# Nanobody design against a DUF5666 domain

The target is a DUF5666 domain-containing protein from the Terrabacteria group.

Target sequence: MLPAQASDRDAAPVGRMTVEGSDIICRGVVVARGPNLIVVLDTGETRIIIIISATTRFHGFRASWAALQANDRVVIVGQANGDGTVAAREVQVIGVSR

Starting nanobody, numbered sequentially like the target: QVQLVESGGGLVQAGGSLRLSCAASGFVSSIRMTHWYRQAPGKEREWVAAIFTGSGSAHYADSVKGRFTISRDNAKNTVYLQMNSLKPEDTAVYYCNVDVQLSRDEKKSYWGQGTQVTVSS

A model of the two together, with the target as the first chain:
């Protein structure tokens, strides 16, 4: 089977991946939340499930898990889990809507 | 390129159960995730649940966790939403939606036509 002819940048949903340290950088809009997760919609219409833990740090326009809202624009830094989700280390809220 | 058909909606009393189906056809080998959304009259569309095609990992919105279960039959390319302990607030048109990875640079999503769920008190 031929490997995909996609460019290296297609592995990042909304931004670039940092190869060193296996960091995943995701940028998009929060479209949903569950008990310990958010769903982020990137510009390519891909939904990314971001897992939130007690160690996840929040920055920017919203400084806590409780303050995070639907339609917030975020940058997530974290690591890929084996199941397709991203474990968030940092959530930076870069935009909010009314 | 991917067609989705929802079914299983209907009228049910509060406390009851329904099972929705989302049958996918066309270029199904590229489906990465399947989502359920719902939209009540006069309200914004709301994400409900999602399942990854490969790992089978399932995830839920706060409002349905513990009551709804998403699952997938890979042989039939069909995703189910089992809805238990239904409440009038669950009344909506339910849509399935898929994330498709066509190539490293090509990503698409596709929506079904929706199926109505009505929960009477």
């Amino acid at each position: 089977m031929l490997p995909a002819q996609a460019s290296d940048r297609d592995a990042a949903p909304v931004g670039r991946m940092t190869v060193e340290g296996s960091d995943i950088i995701c940028r998009g809009v929060v479209v949903a939340r569950g008990p310990n997760l958010i769903v982020v919609l990137d510009t390519g219409e891909t939904r990314i499930i971001i897992i939130i833990s007690a160690t996840t740090r929040f920055h920017g326009f919203r400084a806590s898990w409780a303050a995070l809202q639907a339609n917030d624009r975020v940058v997530i830094v974290g690591q890929a889990n084996g199941d397709g989700t991203v474990a968030a280390r940092e959530v930076q809220v870069i935009g909010v809507s009314r | 390129q991917v067609q989705l058909v929802e079914s299983g909606g209907g009228l049910v009393q509060a406390g009851g159960s329904l099972r929705l189906s989302c049958a996918a056809s066309g270029f199904v080998s590229s489906i990465r995730m399947t989502h359920w959304y719902r939209q009540a009259p006069g309200k914004e569309r709301e994400w409900v649940a999602a399942i990854f095609t490969g790992s089978g990992s399932a995830h839920y919105a706060d409002s349905v966790k513990g009551r709804f279960t998403i699952s997938r039959d890979n042989a039939k390319n069909t995703v189910y939403l089992q809805m238990n302990s239904l409440k009038p607030e669950d009344t909506a048109v339910y849509y399935c939606n898929v994330d498709v990875q066509l190539s490293r640079d090509e990503k698409k999503s596709y929506w079904g036509q929706g199926t109505q769920v009505t929960v009477s008190s």

All structures here are computer models, and each effect on binding is a prediction drawn from them, not a measurement.

## The CDR2 contact patch

What happens when the binder's CDR2 takes the change H59N?

Prediction: Binding is expected to be greatly impaired, so the starting design remains the template, the best design so far. H59 rests against target L37, I49 and T85, whereas the variant cannot be docked reliably. Asparagine is polar like histidine but smaller and without a ring, so it probably covers this largely nonpolar patch poorly.

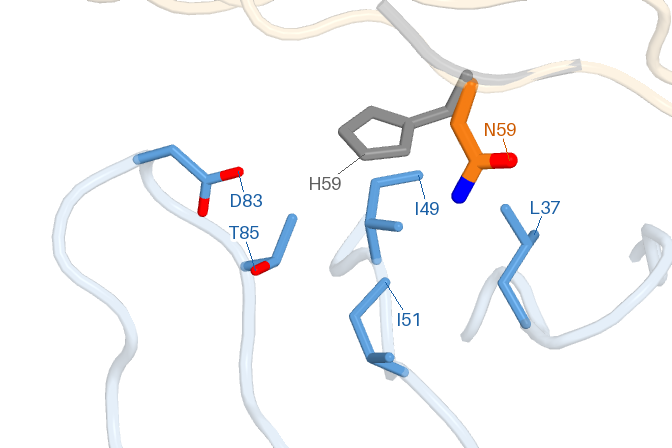
H59N is overlaid on the template's pose near target L37, I49 and T85, with the old side chain gray, the new one orange and the target's residues blue. Dashes in these pictures mark polar contacts in a single prediction; the text counts only contacts that most of the models share.

What do F52L and S55N in CDR2 do together with R104E in CDR3?

Prediction: The combination sharply impairs modelled binding and is dropped. Binder F52 lies against target I49, G84 and T85, and S55 hydrogen-bonds to the backbone of target D83; R104 has no lasting contact. The variant has no dependable pose. Losing the aromatic ring or enlarging the serine could matter, but this step cannot separate the changes.

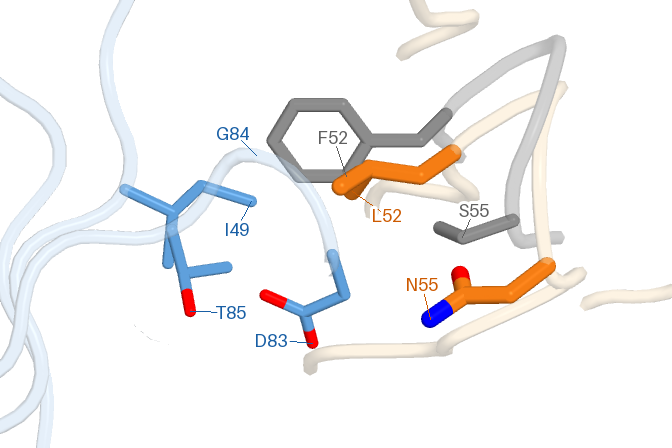
F52L and S55N are shown with target I49, D83, G84 and T85.

## Around target R47 and D83

How does the binder respond to D99W in CDR3?

Prediction: Binding should be much weaker, and the template keeps D99. This aspartate forms a salt bridge with target R47, hydrogen-bonds to its backbone and touches target T46. Tryptophan removes the negative charge and adds considerable bulk, which may explain why no convincing complex emerges.

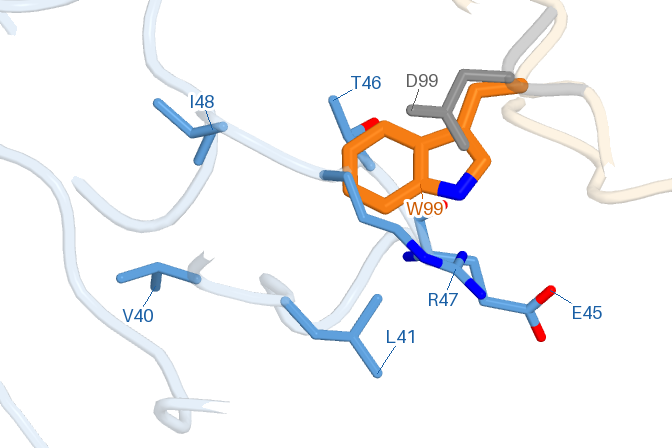
D99W is placed on the template's pose beside target E45, T46 and R47.

What follows from combining R32D, S55Y and D105T?

Prediction: A large loss of binding is computed, so none is kept. In CDR1, binder R32 hydrogen-bonds to the backbone of target R47, and aspartate has neither its reach nor its donor groups. Tyrosine puts a large ring where S55 meets target D83, while D105 in CDR3 has no regular partner. The new pose is too uncertain to assign blame.

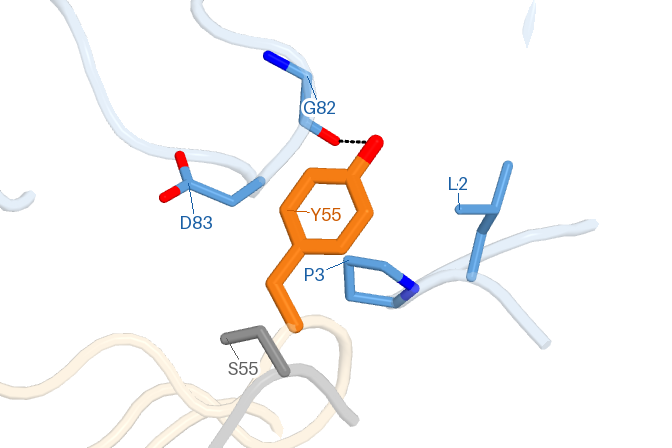
S55Y appears near target G82 and D83.

What does proline do in CDR3, through D99P?

Prediction: D99P is predicted to impair binding severely and is discarded. Proline cannot form the salt bridge to target R47, lacks a backbone NH and restricts the chain's shape. No reliable pose is found. Since compact proline and bulky tryptophan both fare badly, the missing carboxylate is a likelier common cause than size.

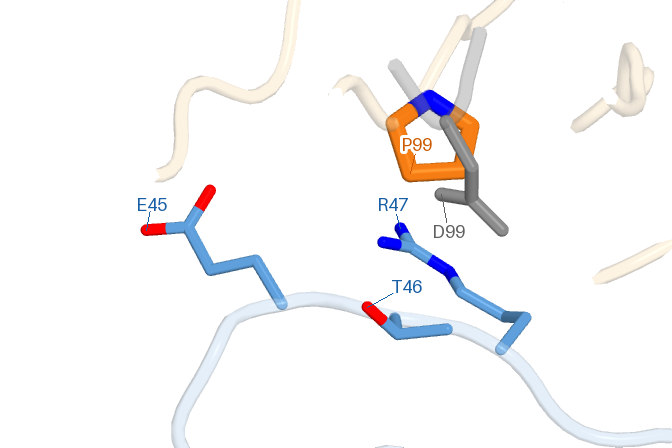
D99P is overlaid on the template's pose next to target E45, T46 and R47.

How do S55R, N97Q and R104Q fare together?

Prediction: They greatly impair predicted binding, leaving the template unchanged. Binder S55 sits against target D83, N97 in CDR3 only grazes target R47, and R104 makes no stable contact. An arginine could in principle pair with D83, but the variant yields no trustworthy arrangement to support that idea, and no single change can be held responsible.

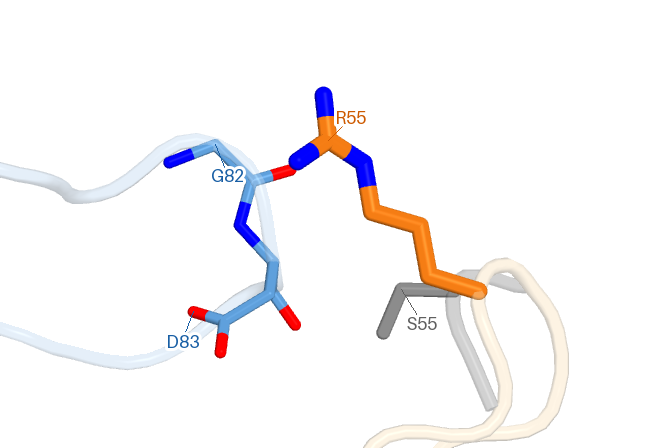
S55R is set on the template's pose beside target G82 and D83.

What is the effect of S55G, S57D and D99I?

Prediction: Expected binding falls steeply, and the set is dropped. Binder S55 and S57 both hydrogen-bond to target D83. Glycine removes one hydroxyl, and aspartate replaces the other with a charge that could repel D83. Isoleucine also gives up D99's salt bridge to target R47. Any of these might account for the lack of a settled pose.

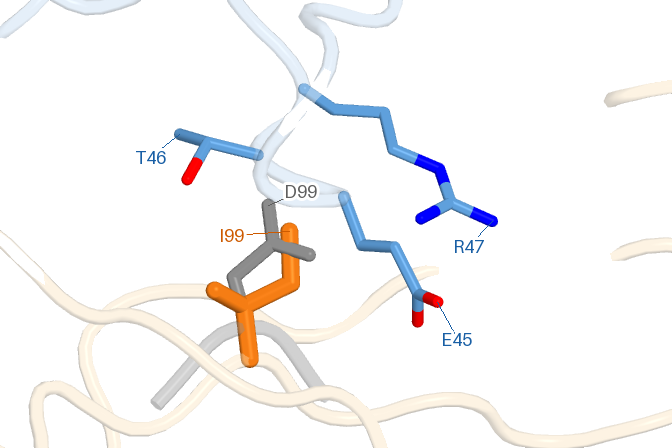
D99I is overlaid on the template's pose near target E45, T46 and R47.

## CDR1 and CDR3 along the target's strand

What happens with M33V, D99Y and Q101H?

Prediction: These changes are predicted to impair binding heavily and are not retained. Binder M33 in CDR1 leans on target I49, which the shorter valine may not reach. Q101 has no consistent contact. The variant's placement is unreliable, and losing D99's charge pairing with target R47 could be enough to explain that.

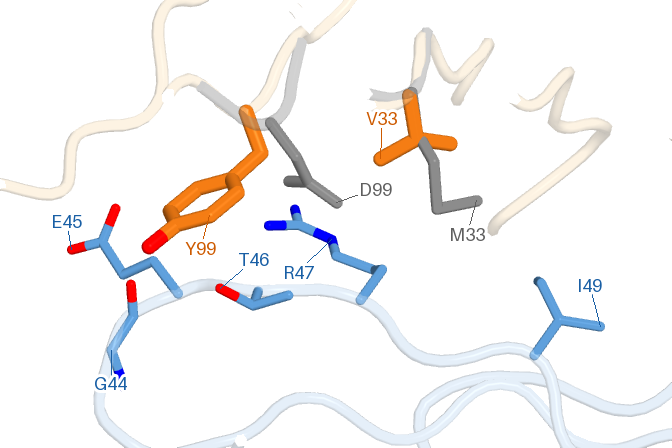
D99Y and M33V are laid onto the template's pose with target T46, R47 and I49.

What comes of R32I, D105W and K107R?

Prediction: Binding is modelled as far weaker, so the template stands. Isoleucine's side chain cannot replace the hydrogen bond from binder R32 to the backbone of target R47. D105 has no steady partner, and K107 merely brushes target P13, D42, G44 and T46. With no credible new pose, the lost hydrogen bond is only one possible cause.

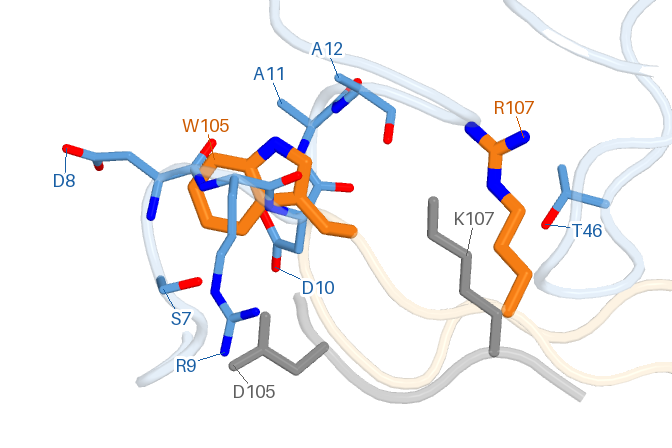
K107R and D105W are overlaid on the template's pose near target residues S7 through A12 and T46.

## Binder position 52 and its surroundings

What does adding a hydroxyl through F52Y do?

Prediction: F52Y is predicted to improve binding, and the variant becomes the template. Binder Y52 keeps phenylalanine's contacts with target I49, G84 and T85, touches D10, and gains hydrogen bonds to the backbones of I49 and G84. The likely advantage is that the ring preserves the packing while its hydroxyl satisfies nearby backbone groups.

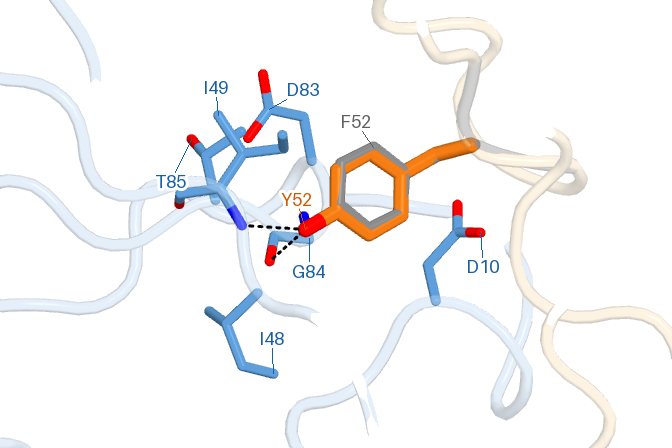
F52Y is shown with the old binder laid onto the new pose, among target D10, I49, G84 and T85.

How does Y52R compare with this template?

Prediction: Arginine is expected to impair binding badly, so Y52 stays. The tyrosine's packing and backbone hydrogen bonds give way to an uncertain pose. Arginine can donate hydrogen bonds, and target D10 and D83 are nearby, but its flexible, charged side chain is probably a poor substitute for a ring against target I49.

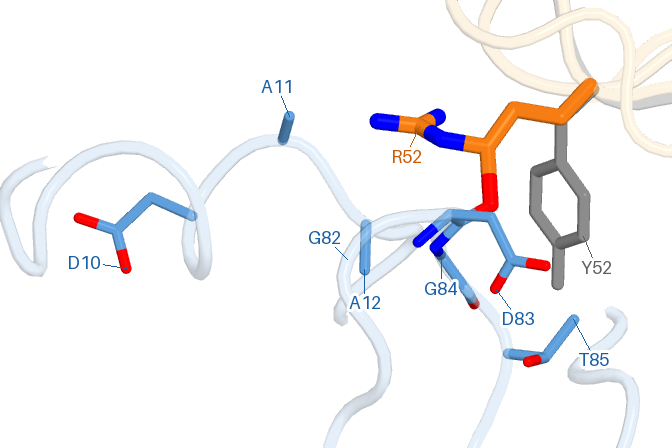
Y52R is shown near target D10, D83, G84 and T85.

What results from V28A, G54N and N97V, one in each CDR?

Prediction: Together they greatly improve predicted binding, and all three enter the template. Binder position 28 has no lasting target contact before or after. G54's backbone hydrogen bond to target D10 disappears with N54. N97, which hydrogen-bonds to target R47 in the F52Y design, becomes a valine that only skims it.

Elsewhere, binder Y37 regains packing against target R47, D99 regains it against T46, and S109 forms a hydrogen bond to the backbone of E45. The interface may settle better around this strand, but the changed residues' own contacts do not explain the gain, and none can be credited alone.

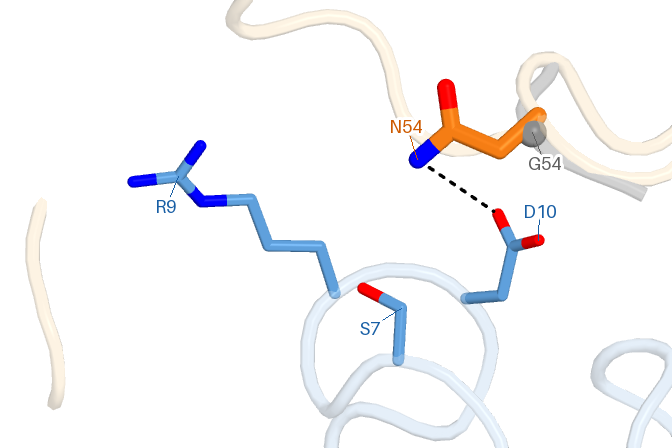
G54N is shown near target S7, R9 and D10.

## The polar contacts of the CDR loops

What happens when D99Q puts an amide in place of the acid?

Prediction: A major loss of binding is expected, and D99 is retained. Glutamine can still hydrogen-bond, but it is longer and cannot form the salt bridge with target R47. The variant finds no dependable pose. Alongside the tryptophan and proline results, this suggests that the site needs aspartate's charge and geometry, beyond polarity alone.

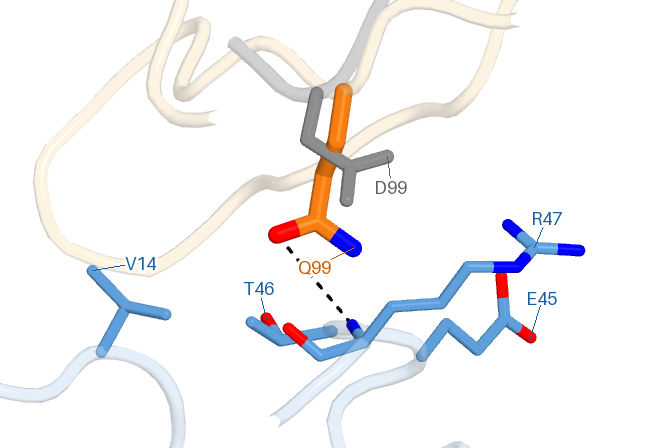
D99Q appears beside target E45, T46 and R47.

How does the template respond to Y52I, S55E and K107N?

Prediction: Computed binding is strongly impaired, and the changes are set aside. Isoleucine lacks the ring and hydroxyl with which binder Y52 engages target I49 and G84. Glutamate brings a negative charge toward target D83, while K107 has only glancing contacts to lose. The CDR2 changes are plausible causes, though the unresolved pose cannot confirm this.

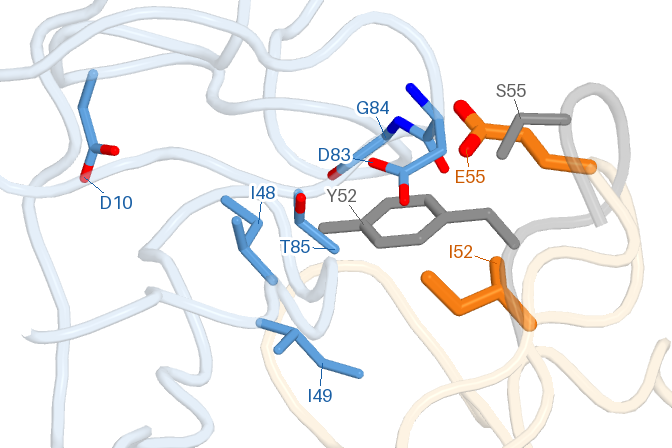
Y52I and S55E are shown with target I49, D83, G84 and T85.

What do M33F, Y52F and N54G do together?

Prediction: They are predicted to impair binding markedly and are not adopted. Y52F removes the hydroxyl near the target's I49 and G84 backbones, and N54G replaces a residue with no stable contact. Both restore starting residues that allowed a well-defined complex, yet this variant has none. Crowding by binder F33 at target I49 is therefore possible, but untested alone.

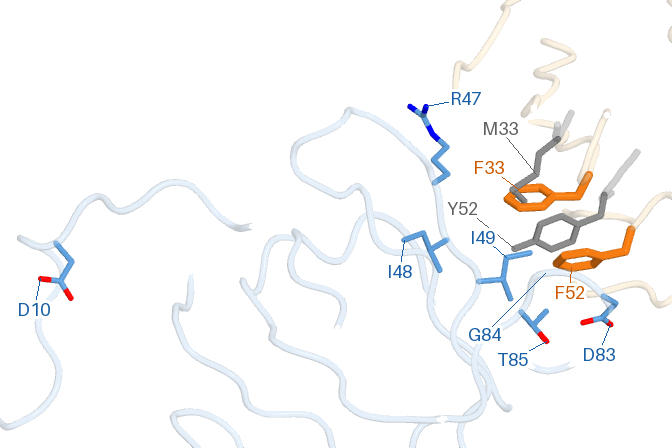
Y52F and M33F are shown with target R47, I49, G84 and T85.

What is the outcome of R32F, D99G and S109D?

Prediction: Binding is expected to suffer greatly, so the template holds. Binder R32 and D99 hydrogen-bond to the backbone of target R47, and S109 to that of E45. Phenylalanine offers no side-chain donor, glycine removes the salt bridge, and aspartate might repel E45. No reliable pose remains to distinguish these effects.

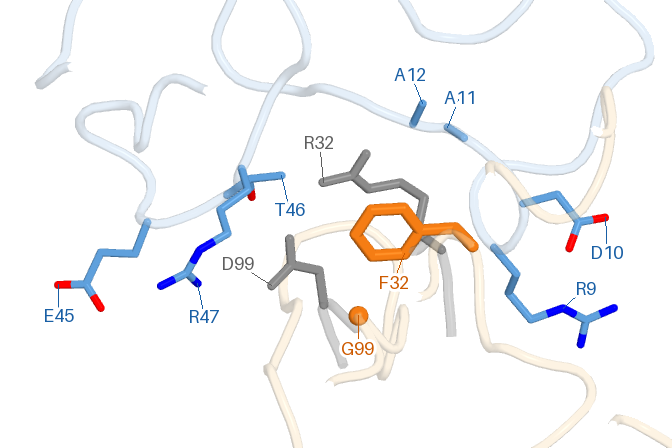
R32F and D99G are shown with target E45, T46 and R47.

What does S55H do on its own?

Prediction: It substantially impairs modelled binding, and S55 stays. This variant does retain a defined pose. Serine hydrogen-bonds to the backbone of target D83, whereas histidine bonds to that of G82 and rests on both residues. The added contact does not explain the loss; serine's particular fit at D83 may matter more than extra surface.

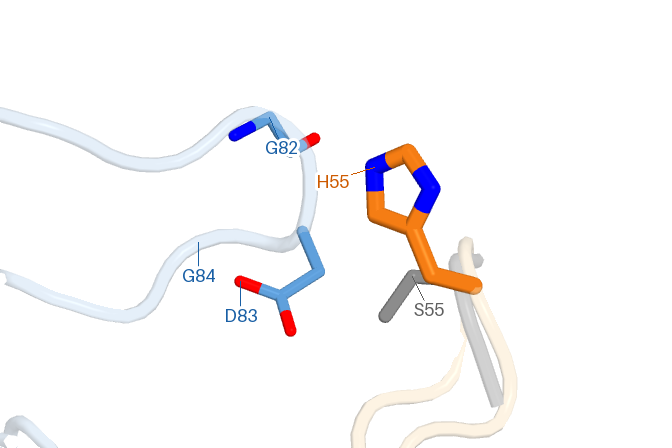
S55H is shown with the old binder laid onto the new pose, beside target G82, D83 and G84.

## What this target wants from a binder

The best design carries V28A, F52Y, G54N and N97V. Its interface is modelled with confidence, and it is predicted to bind far better than the starting nanobody.

Final sequence: QVQLVESGGGLVQAGGSLRLSCAASGFASSIRMTHWYRQAPGKEREWVAAIYTNSGSAHYADSVKGRFTISRDNAKNTVYLQMNSLKPEDTAVYYCVVDVQLSRDEKKSYWGQGTQVTVSS

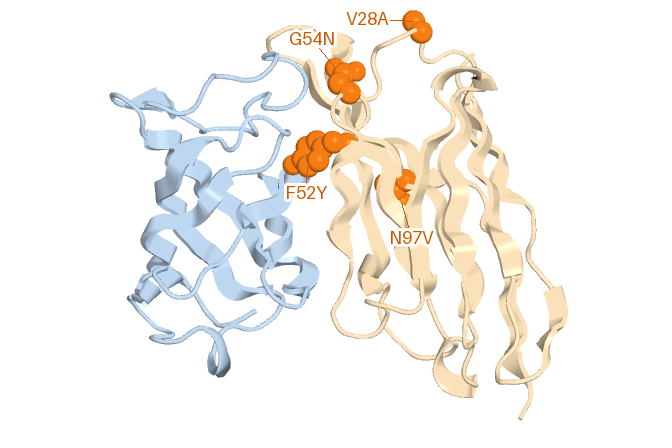
The whole final complex shows the target in pale blue and the binder in pale orange, with side chains that differ from the start as orange spheres.

Around target R47, the predictions favor a short acid at binder position 99, supported by R32, H35 and Y37, with S109 reaching the backbone of target E45. Around target I49, they favor tyrosine at 52 for both packing and backbone hydrogen bonds, histidine's ring at 59, and retaining M33. Target D83 appears suited to the small hydroxyl side chains of binder S55 and S57.

The binder's framework also contributes, though no step changes it: W47 covers target A32, L37 and V39, while D62 and K65 meet target P35. Binder A28, N54 and V97 are favored only as a set.

The predictions argue against neutralizing D99, shrinking H59 to asparagine, replacing the ring at 52 with arginine, or enlarging S55 to histidine. Changes at binder positions 32, 33, 57 and 109 fare poorly too, but only in combinations, so the case for preserving those residues rests mainly on their modelled contacts.